# A nanobody on the loops and helices of a FeoA-like domain

The surface this nanobody covers takes in a loop near the target's N-terminus, two helical patches, the edges of two strands and further loops around them. The target is a ferrous iron transporter FeoA-like domain-containing protein from Chloroflexota.

Target sequence: MKQESTSPSNTLPLSLTPQGETVLIEQIRGGKKMRQRLMDLGLNQGARIRIIKNEMPGPLIIAVKKDGRLALGRGMSQKIMVTLVREDNPSGEK

Starting nanobody: QVQLVESGGGLVQAGGSLRLSCAASGRTSSIKTMGWFRQAQGKEREFVATIFLENGSTYYTNSVKGRFTISRDDATNTVYLQMNSLKPEDTAIYYCAAVLLIVDSSTGRRSLFMYWGQGTQVTVSS

Computed backbone of the complex, before any changes:
Amino acid sequence: MKQESTSPSNTLPLSLTPQGETVLIEQIRGGKKMRQRLMDLGLNQGARIRIIKNEMPGPLIIAVKKDGRLALGRGMSQKIMVTLVREDNPSGEK
Amino acid sequence: QVQLVESGGGLVQAGGSLRLSCAASGRTSSIKTMGWFRQAQGKEREFVATIFLENGSTYYTNSVKGRFTISRDDATNTVYLQMNSLKPEDTAIYYCAAVLLIVDSSTGRRSLFMYWGQGTQVTVSS
């Protein structure tokens, strides 16, 4: 039985994430081959990514790790479920 | 909170057209992204189309590209899905979705929420 939510969700597909936000991968909804491909790119559960460019035409551009940028196909990005990076103090004052 | 109300669904012959509307109300200034999903009987909910409100960029799933067009009316916080050349496989409940970015003014904490409408039935007969 599939979940149908009438209340807000704190997870969303990566492809819908606003440009400039930093998110964590919560779940990858795809087959074994897709999950393995993403893991080989460093995109596993708990990975921190930043949305660099999320506009058409073109793929989703993300930053992984320090300066690693990747272009993801939109079909793949629909299967990656993310949540916003949460901190008690998001400013971090330094 | 955001409320999303879909309308425009119905029964249509294959090859026909429908225009779905999704009116957003409430905390609409926090909406960053709106889109459409659909769920056919016995299947998982799937992505159809999205529009990013800051830059107007749109994206479509492959099966609807060239047939469906998502658009917005900035004045009324309404998003539309124009569905042309409809096929029986387009039959589904269509859900409007919105992604909100909420920033707590006292703590600066940022949160993303995805809100859903109740859905509108689209049935395409052969």
């Amino acid at each position: 039985m599939k979940q149908e939510s009438t209340s807000p969700s704190n997870t969303l597909p990566l492809s819908l994430t606003p440009q400039g936000e930093t998110v964590l991968i919560e779940q990858i909804r795809g087959g074994k081959k897709m999950r393995q491909r993403l893991m080989d790119l460093g995109l596993n559960q708990g990975a921190r990514i930043r949305i660099i460019k999320n506009e058409m035409p073109g793929p989703l551009i993300i930053a992984v790790k320090k300066d690693g940028r990747l272009a993801l196909g939109r079909g793949m990005s629909q299967k990656i479920m993310v949540t916003l990076v949460r901190e008690d103090n998001p400013s971090g004052e330094k | 909170q955001v409320q999303l109300v879909e309308s425009g669904g119905g029964l249509v012959q294959a090859g026909g057209s429908l225009r779905l509307s999704c009116a957003a109300s409430g905390r609409t200034s926090s909406i960053k992204t709106m889109g459409w999903f659909r769920q056919a009987q016995g299947k998982e909910r799937e992505f159809v189309a999205t529009i990013f409100l800051e830059n107007g960029s749109t994206y479509y799933t492959n099966s609807v590209k060239g047939r469906f067009t998502i658009s917005r009316d900035d004045a009324t916080n309404t998003v539309y899905l124009q569905m042309n050349s409809l096929k029986p496989e387009d039959t589904a409940i269509y859900y409007c979705a919105a992604v909100l970015l909420i920033v707590d003014s006292s703590t600066g904490r940022r949160s993303l929420f995805m809100y859903w409408g109740q859905g509108t039935q689209v049935t395409v007969s052969s």

Numbering runs sequentially along each chain and follows no antibody scheme. Every structure and binding outcome here is computed, with nothing measured. Each round makes substitutions in the best design so far and is compared with it.

## CDR2, CDR3 and the target's loops

Round 1. What does T58P/T107L/M114S do to binding strength?

Prediction: It decreases, and the starting design stays.

The binder's Met114 hydrogen bonds backbone to backbone with target Ser9 and rests against target Leu12, Pro13 and Leu16. Thr58 in CDR2 only grazes the target, and Thr107 in CDR3 has no stable contact. The variant cannot be placed reliably. Serine probably leaves that greasy patch uncovered, though proline could also distort CDR2.

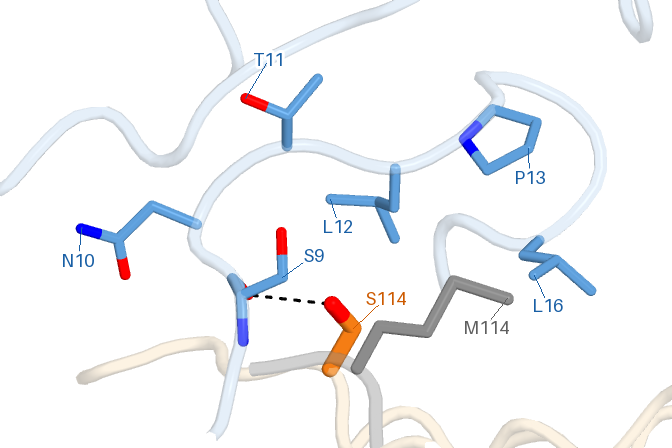
M114S, with the old side chain in gray, the new one in orange and target residues including Ser9, Leu12, Pro13 and Leu16 in blue. Each close-up shows one of several predicted models, with close polar atoms joined by dashes; the description keeps to bonds found in a majority of the models.

Round 2. How does Y59I/F113L affect the thermodynamic favourability of binding?

Prediction: It goes up, and both substitutions are carried forward.

In CDR2, Tyr59 touches target Met56, Arg74 and Gln78 and hydrogen bonds to the backbone of target Arg74 and Gly75. Isoleucine gives up those bonds and lies against target Asn54, Glu55, Met56 and Arg74. In CDR3, Leu113 keeps phenylalanine's contact with target Pro8 and adds Asn10.

Elsewhere, the binder's Thr50 and Phe47 gain hydrogen bonds to target Ser15 and Gln78 respectively, while a few other contacts lapse. The smaller side chains may let the surfaces settle together better, but neither can take sole credit.

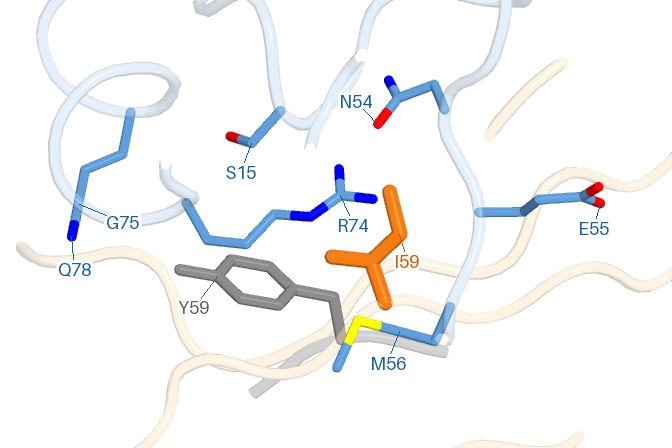
Y59I beside target Asn54, Glu55, Met56, Arg74, Gly75 and Gln78.

Round 3. Does the L113N/M114Q variant bind better or worse than the best design so far?

Prediction: Far worse, so it is set aside.

The binder's Leu113 covers target Pro8 and Asn10, and Met114 covers target Leu12, Pro13 and Leu16. With both turned into polar amides, no dependable pose emerges. This stretch of CDR3 seems to need nonpolar side chains.

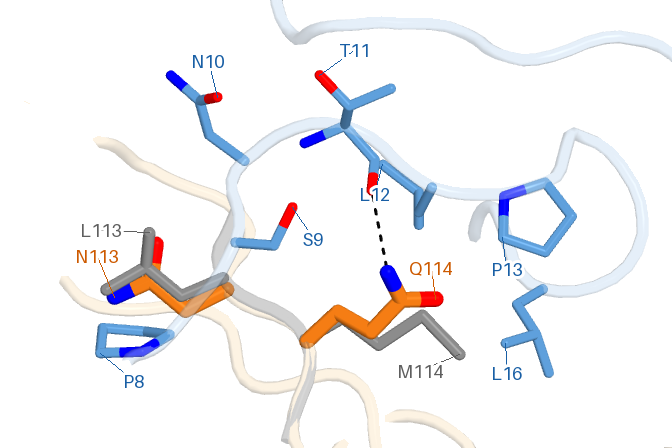
M114Q and L113N along target Pro8 to Pro13 and Leu16.

## Around target Leu16 and Glu21

Round 4. What is the impact of T50L/R110G on binding strength?

Prediction: It falls sharply, and the variant is dropped.

Thr50 in CDR2 hydrogen bonds to the backbone of target Ser15 and touches target Leu16. Arg110 in CDR3 forms a salt bridge with target Glu21. Leucine has no hydroxyl and glycine no charge, so either loss could explain why the modelled complex is unreliable.

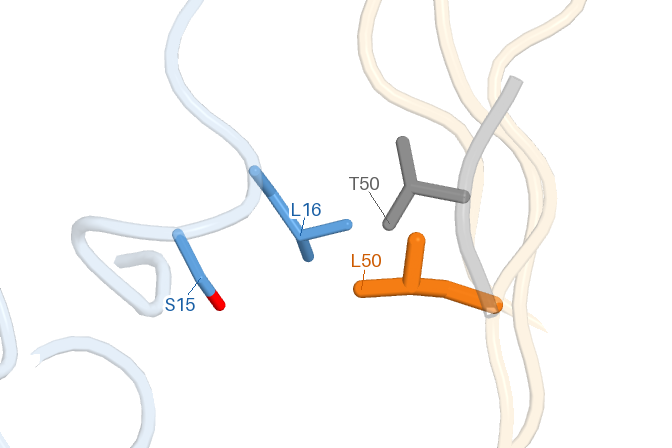
T50L next to target Ser15 and Leu16.

Round 5. Is binding more or less favourable with V99F/R109E/Y115F?

Prediction: Much less favourable, so nothing is kept.

All three sit in CDR3. Val99 fits against target Leu12 and Leu16, Arg109 lies by the like-charged target Arg86, and Tyr115 rests on target Pro8. Glutamate ought to suit Arg86, yet the variant finds no convincing placement. Crowding by Phe99 is one plausible cause.

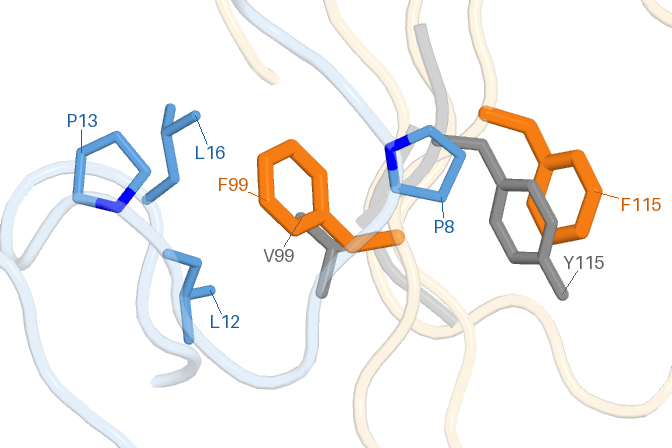
V99F and Y115F with target Pro8, Leu12, Pro13 and Leu16.

Round 6. Would K32S/G35Y/R110K make a better or worse binder?

Prediction: Much worse, and the best design so far stands.

In CDR1, Lys32 just brushes target Pro18, and Gly35 target Leu16. Tyrosine adds a large ring where there was no side chain, while Lys110 keeps arginine's charge but has less reach toward target Glu21. The pose is too uncertain to show which matters.

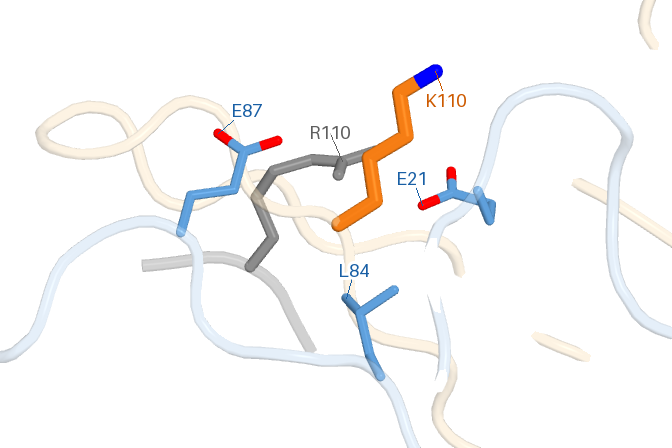
R110K near target Glu21, Leu84 and Glu87, with the variant laid onto the earlier design's pose.

## CDR3 along the target's N-terminal loop and strands

Round 7. How does binding strength respond to R109Q/M114L?

Prediction: It increases greatly, and this becomes the best design so far.

Neutral Gln109 removes a positive charge from beside target Arg86 and only skims target Arg86 and Asp88. Leu114 keeps the backbone bond to target Ser9 and the packing on Leu12 and Leu16, though not Pro13. The binder's Leu112 also reaches target Glu21. Less repulsion and a less flexible hydrophobic side chain may both contribute.

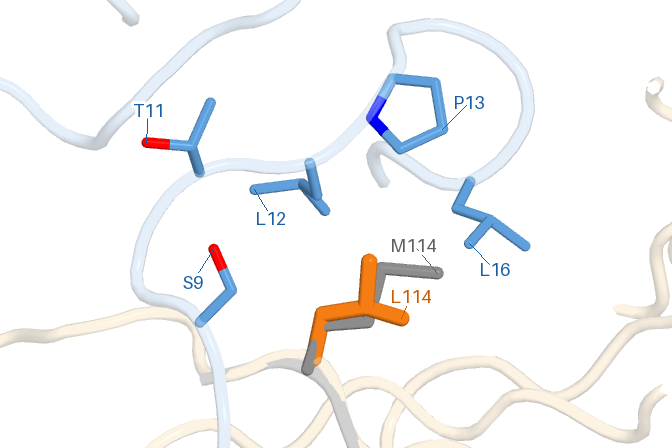
M114L among target Ser9, Leu12, Pro13 and Leu16.

Round 8. What happens to the favourability of binding with L101M/L114F?

Prediction: It goes down steeply, so both leucines stay.

In CDR3, Leu101 hardly reaches target Leu84, whereas Met101 lies against target Glu21. Phe114 keeps leucine's contacts and adds packing on target Ser9 and Pro13. However, the binder's Phe47 and Thr50 lose their hold on target Ser15, and its Phe52 leaves target Thr17. The ring may prop the interface open, trading contacts elsewhere for local ones.

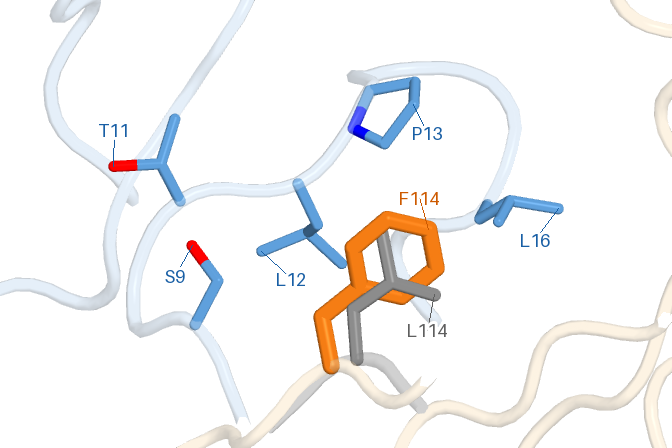
L114F among target Ser9, Leu12, Pro13 and Leu16.

Round 9. Does L53F/S111R bind better or worse?

Prediction: Neither; it is about the same and is not adopted.

Position 53 in CDR2 makes no lasting contact with either side chain. Ser111 in CDR3 grazes target Leu84, and arginine merely adds a brush with target Asn10. The binder's Leu113 slips off target Pro8 at no evident cost. Both substituted sites appear peripheral.

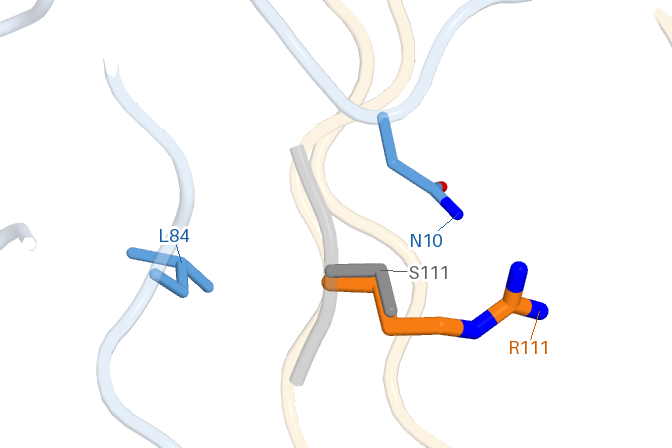
S111R near target Asn10 and Leu84.

Round 10. What effect does T33V/S57N/S111R have on binding strength?

Prediction: It is essentially unaffected, and the design stays as it was.

In CDR1, Val33 loses threonine's hydrogen bond to the backbone of target Leu16, but still touches that residue and adds target Pro18. The extra packing may offset the loss. In CDR2, Asn57 hydrogen bonds to target Glu55 just as serine does. Arg111 remains marginal.

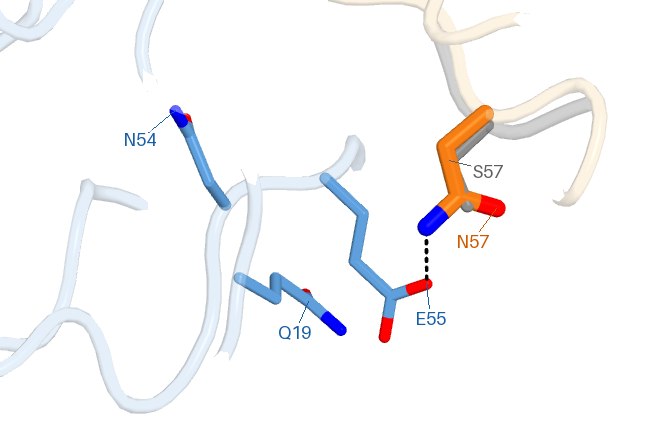
S57N with target Gln19, Asn54 and Glu55.

Round 11. How does L112I/Y115K change the favourability of binding?

Prediction: It drops a long way, and neither substitution is kept.

The binder's Leu112 spans target Leu12, Glu21 and Leu84, and Tyr115 lies on target Pro8. No trustworthy pose remains. Isoleucine branches closer to the backbone and may fit poorly, while lysine lacks a flat ring to lay against proline.

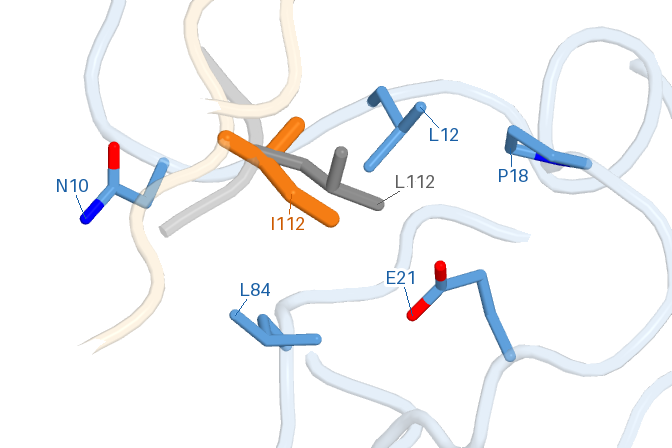
L112I with target Leu12, Glu21 and Leu84.

Round 12. Is R110F/L113F/Y115V a better or worse binder than the best design so far?

Prediction: Far worse, so it goes no further.

The binder's Arg110 pairs with target Glu21 and touches target Leu84, while Leu113 and Tyr115 meet the loop at target Pro8. The variant's position on the target is unresolved. Phe113 was compatible with the starting pose, so suspicion falls more on the lost charge or the lost tyrosine ring.

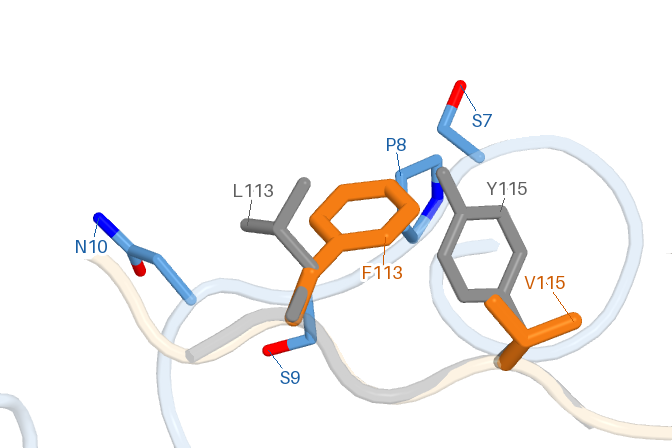
L113F and Y115V by target Ser7 to Asn10, with the variant laid onto the earlier design's pose.

## Target Ser15, Leu16 and the flanking loops

Round 13. What does T50S/T58S mean for binding strength?

Prediction: It barely changes, and the threonines stay.

The binder's Ser50 keeps the hydrogen bond to target Ser15 but loses the packing on target Leu16. Ser58 preserves threonine's backbone bond to target Met56, and the binder's Ser57 loses its bond to target Glu55. Together with round 4, this suggests that the hydroxyl at position 50 matters more than the methyl.

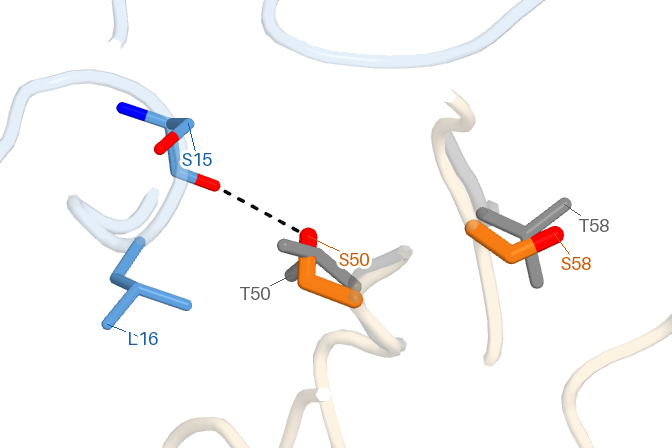
T50S and T58S, shown with target Ser15 and Leu16.

Round 14. Does T33V/L113D make binding more or less favourable?

Prediction: Far less favourable, and the variant is discarded.

The binder's Val33 behaves as in round 10, where it was tolerated, which points to position 113. There, leucine sits against target Pro8 and Asn10, whereas aspartate only skims Pro8, Ser9 and Asn10. A short, charged side chain probably cannot replace that packing.

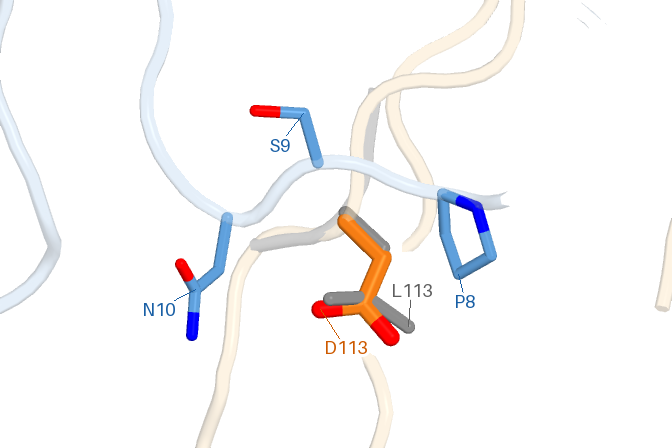
L113D beside target Pro8, Ser9 and Asn10.

Round 15. Would G35Y/S57K bind better or worse?

Prediction: Much worse, leaving the best design so far unchanged.

The binder's Lys57 turns serine's hydrogen bond with target Glu55 into a salt bridge, and Tyr35 presses on target Leu16 and Met56, where glycine made almost no contact. But the pose shifts. Despite some new packing, the binder's Thr33 loses target Leu16 and its Phe47 loses target Ser15. With round 6 in mind, the tyrosine's bulk is the likelier cause.

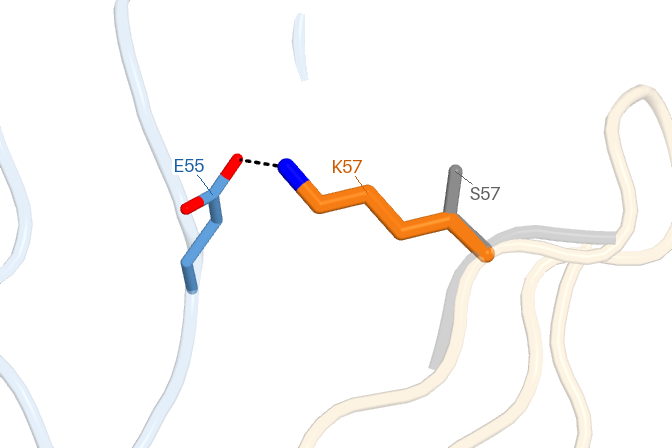
S57K and target Glu55, with the old binder laid onto the new pose.

Round 16. What is the impact of K32R/S57N/L100Q on binding strength?

Prediction: It increases, and all three substitutions are carried forward.

The binder's Arg32 brushes target Pro18 as lysine did, and Asn57 retains the hydrogen bond to target Glu55. Position 100 in CDR3 has no stable contact before or after. The contacts do not explain this gain.

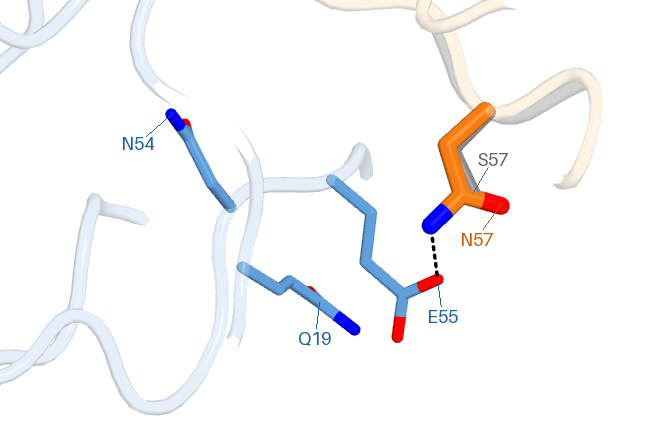
S57N alongside target Gln19, Asn54 and Glu55.

## The whole interface

The best design overall carries K32R/S57N/Y59I/L100Q/R109Q/F113L/M114L. It is predicted to bind far better than the start, with a confidently modelled interface.

Final nanobody: QVQLVESGGGLVQAGGSLRLSCAASGRTSSIRTMGWFRQAQGKEREFVATIFLENGNTIYTNSVKGRFTISRDDATNTVYLQMNSLKPEDTAIYYCAAVQLIVDSSTGQRSLLLYWGQGTQVTVSS

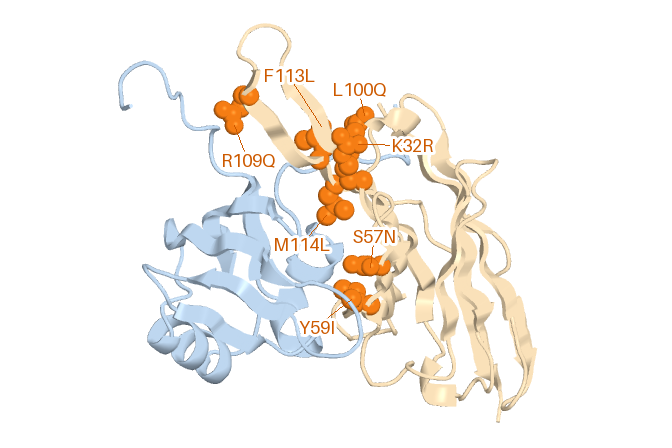
The final complex, with the target in pale blue, the binder in pale orange and side chains that differ from the start as orange spheres.

Because substitutions came in groups, preferences at single positions remain inferences. The predictions favor a well-fitted hydrophobic cover over target Pro8, Leu12, Leu16 and Leu84, supplied in CDR3 by Val99, leucines at 112 to 114 and Tyr115. The binder's Phe37, Phe47 and Phe52, never varied, add packing around target Ser15 and Leu16, and its Ile59 covers target Asn54 to Met56 and Arg74.

Among polar contacts, they favor a small hydroxyl side chain at binder position 50 for the backbone of target Ser15, serine or asparagine at 57 for target Glu55, arginine at 110 for target Glu21, and neutral glutamine at 109 beside target Arg86. Binder positions 53 and 111 look tolerant. The predictions argue against polar side chains at binder positions 113 and 114, replacing Arg110 or Tyr115, and putting aromatic bulk at 35, 99 or 114.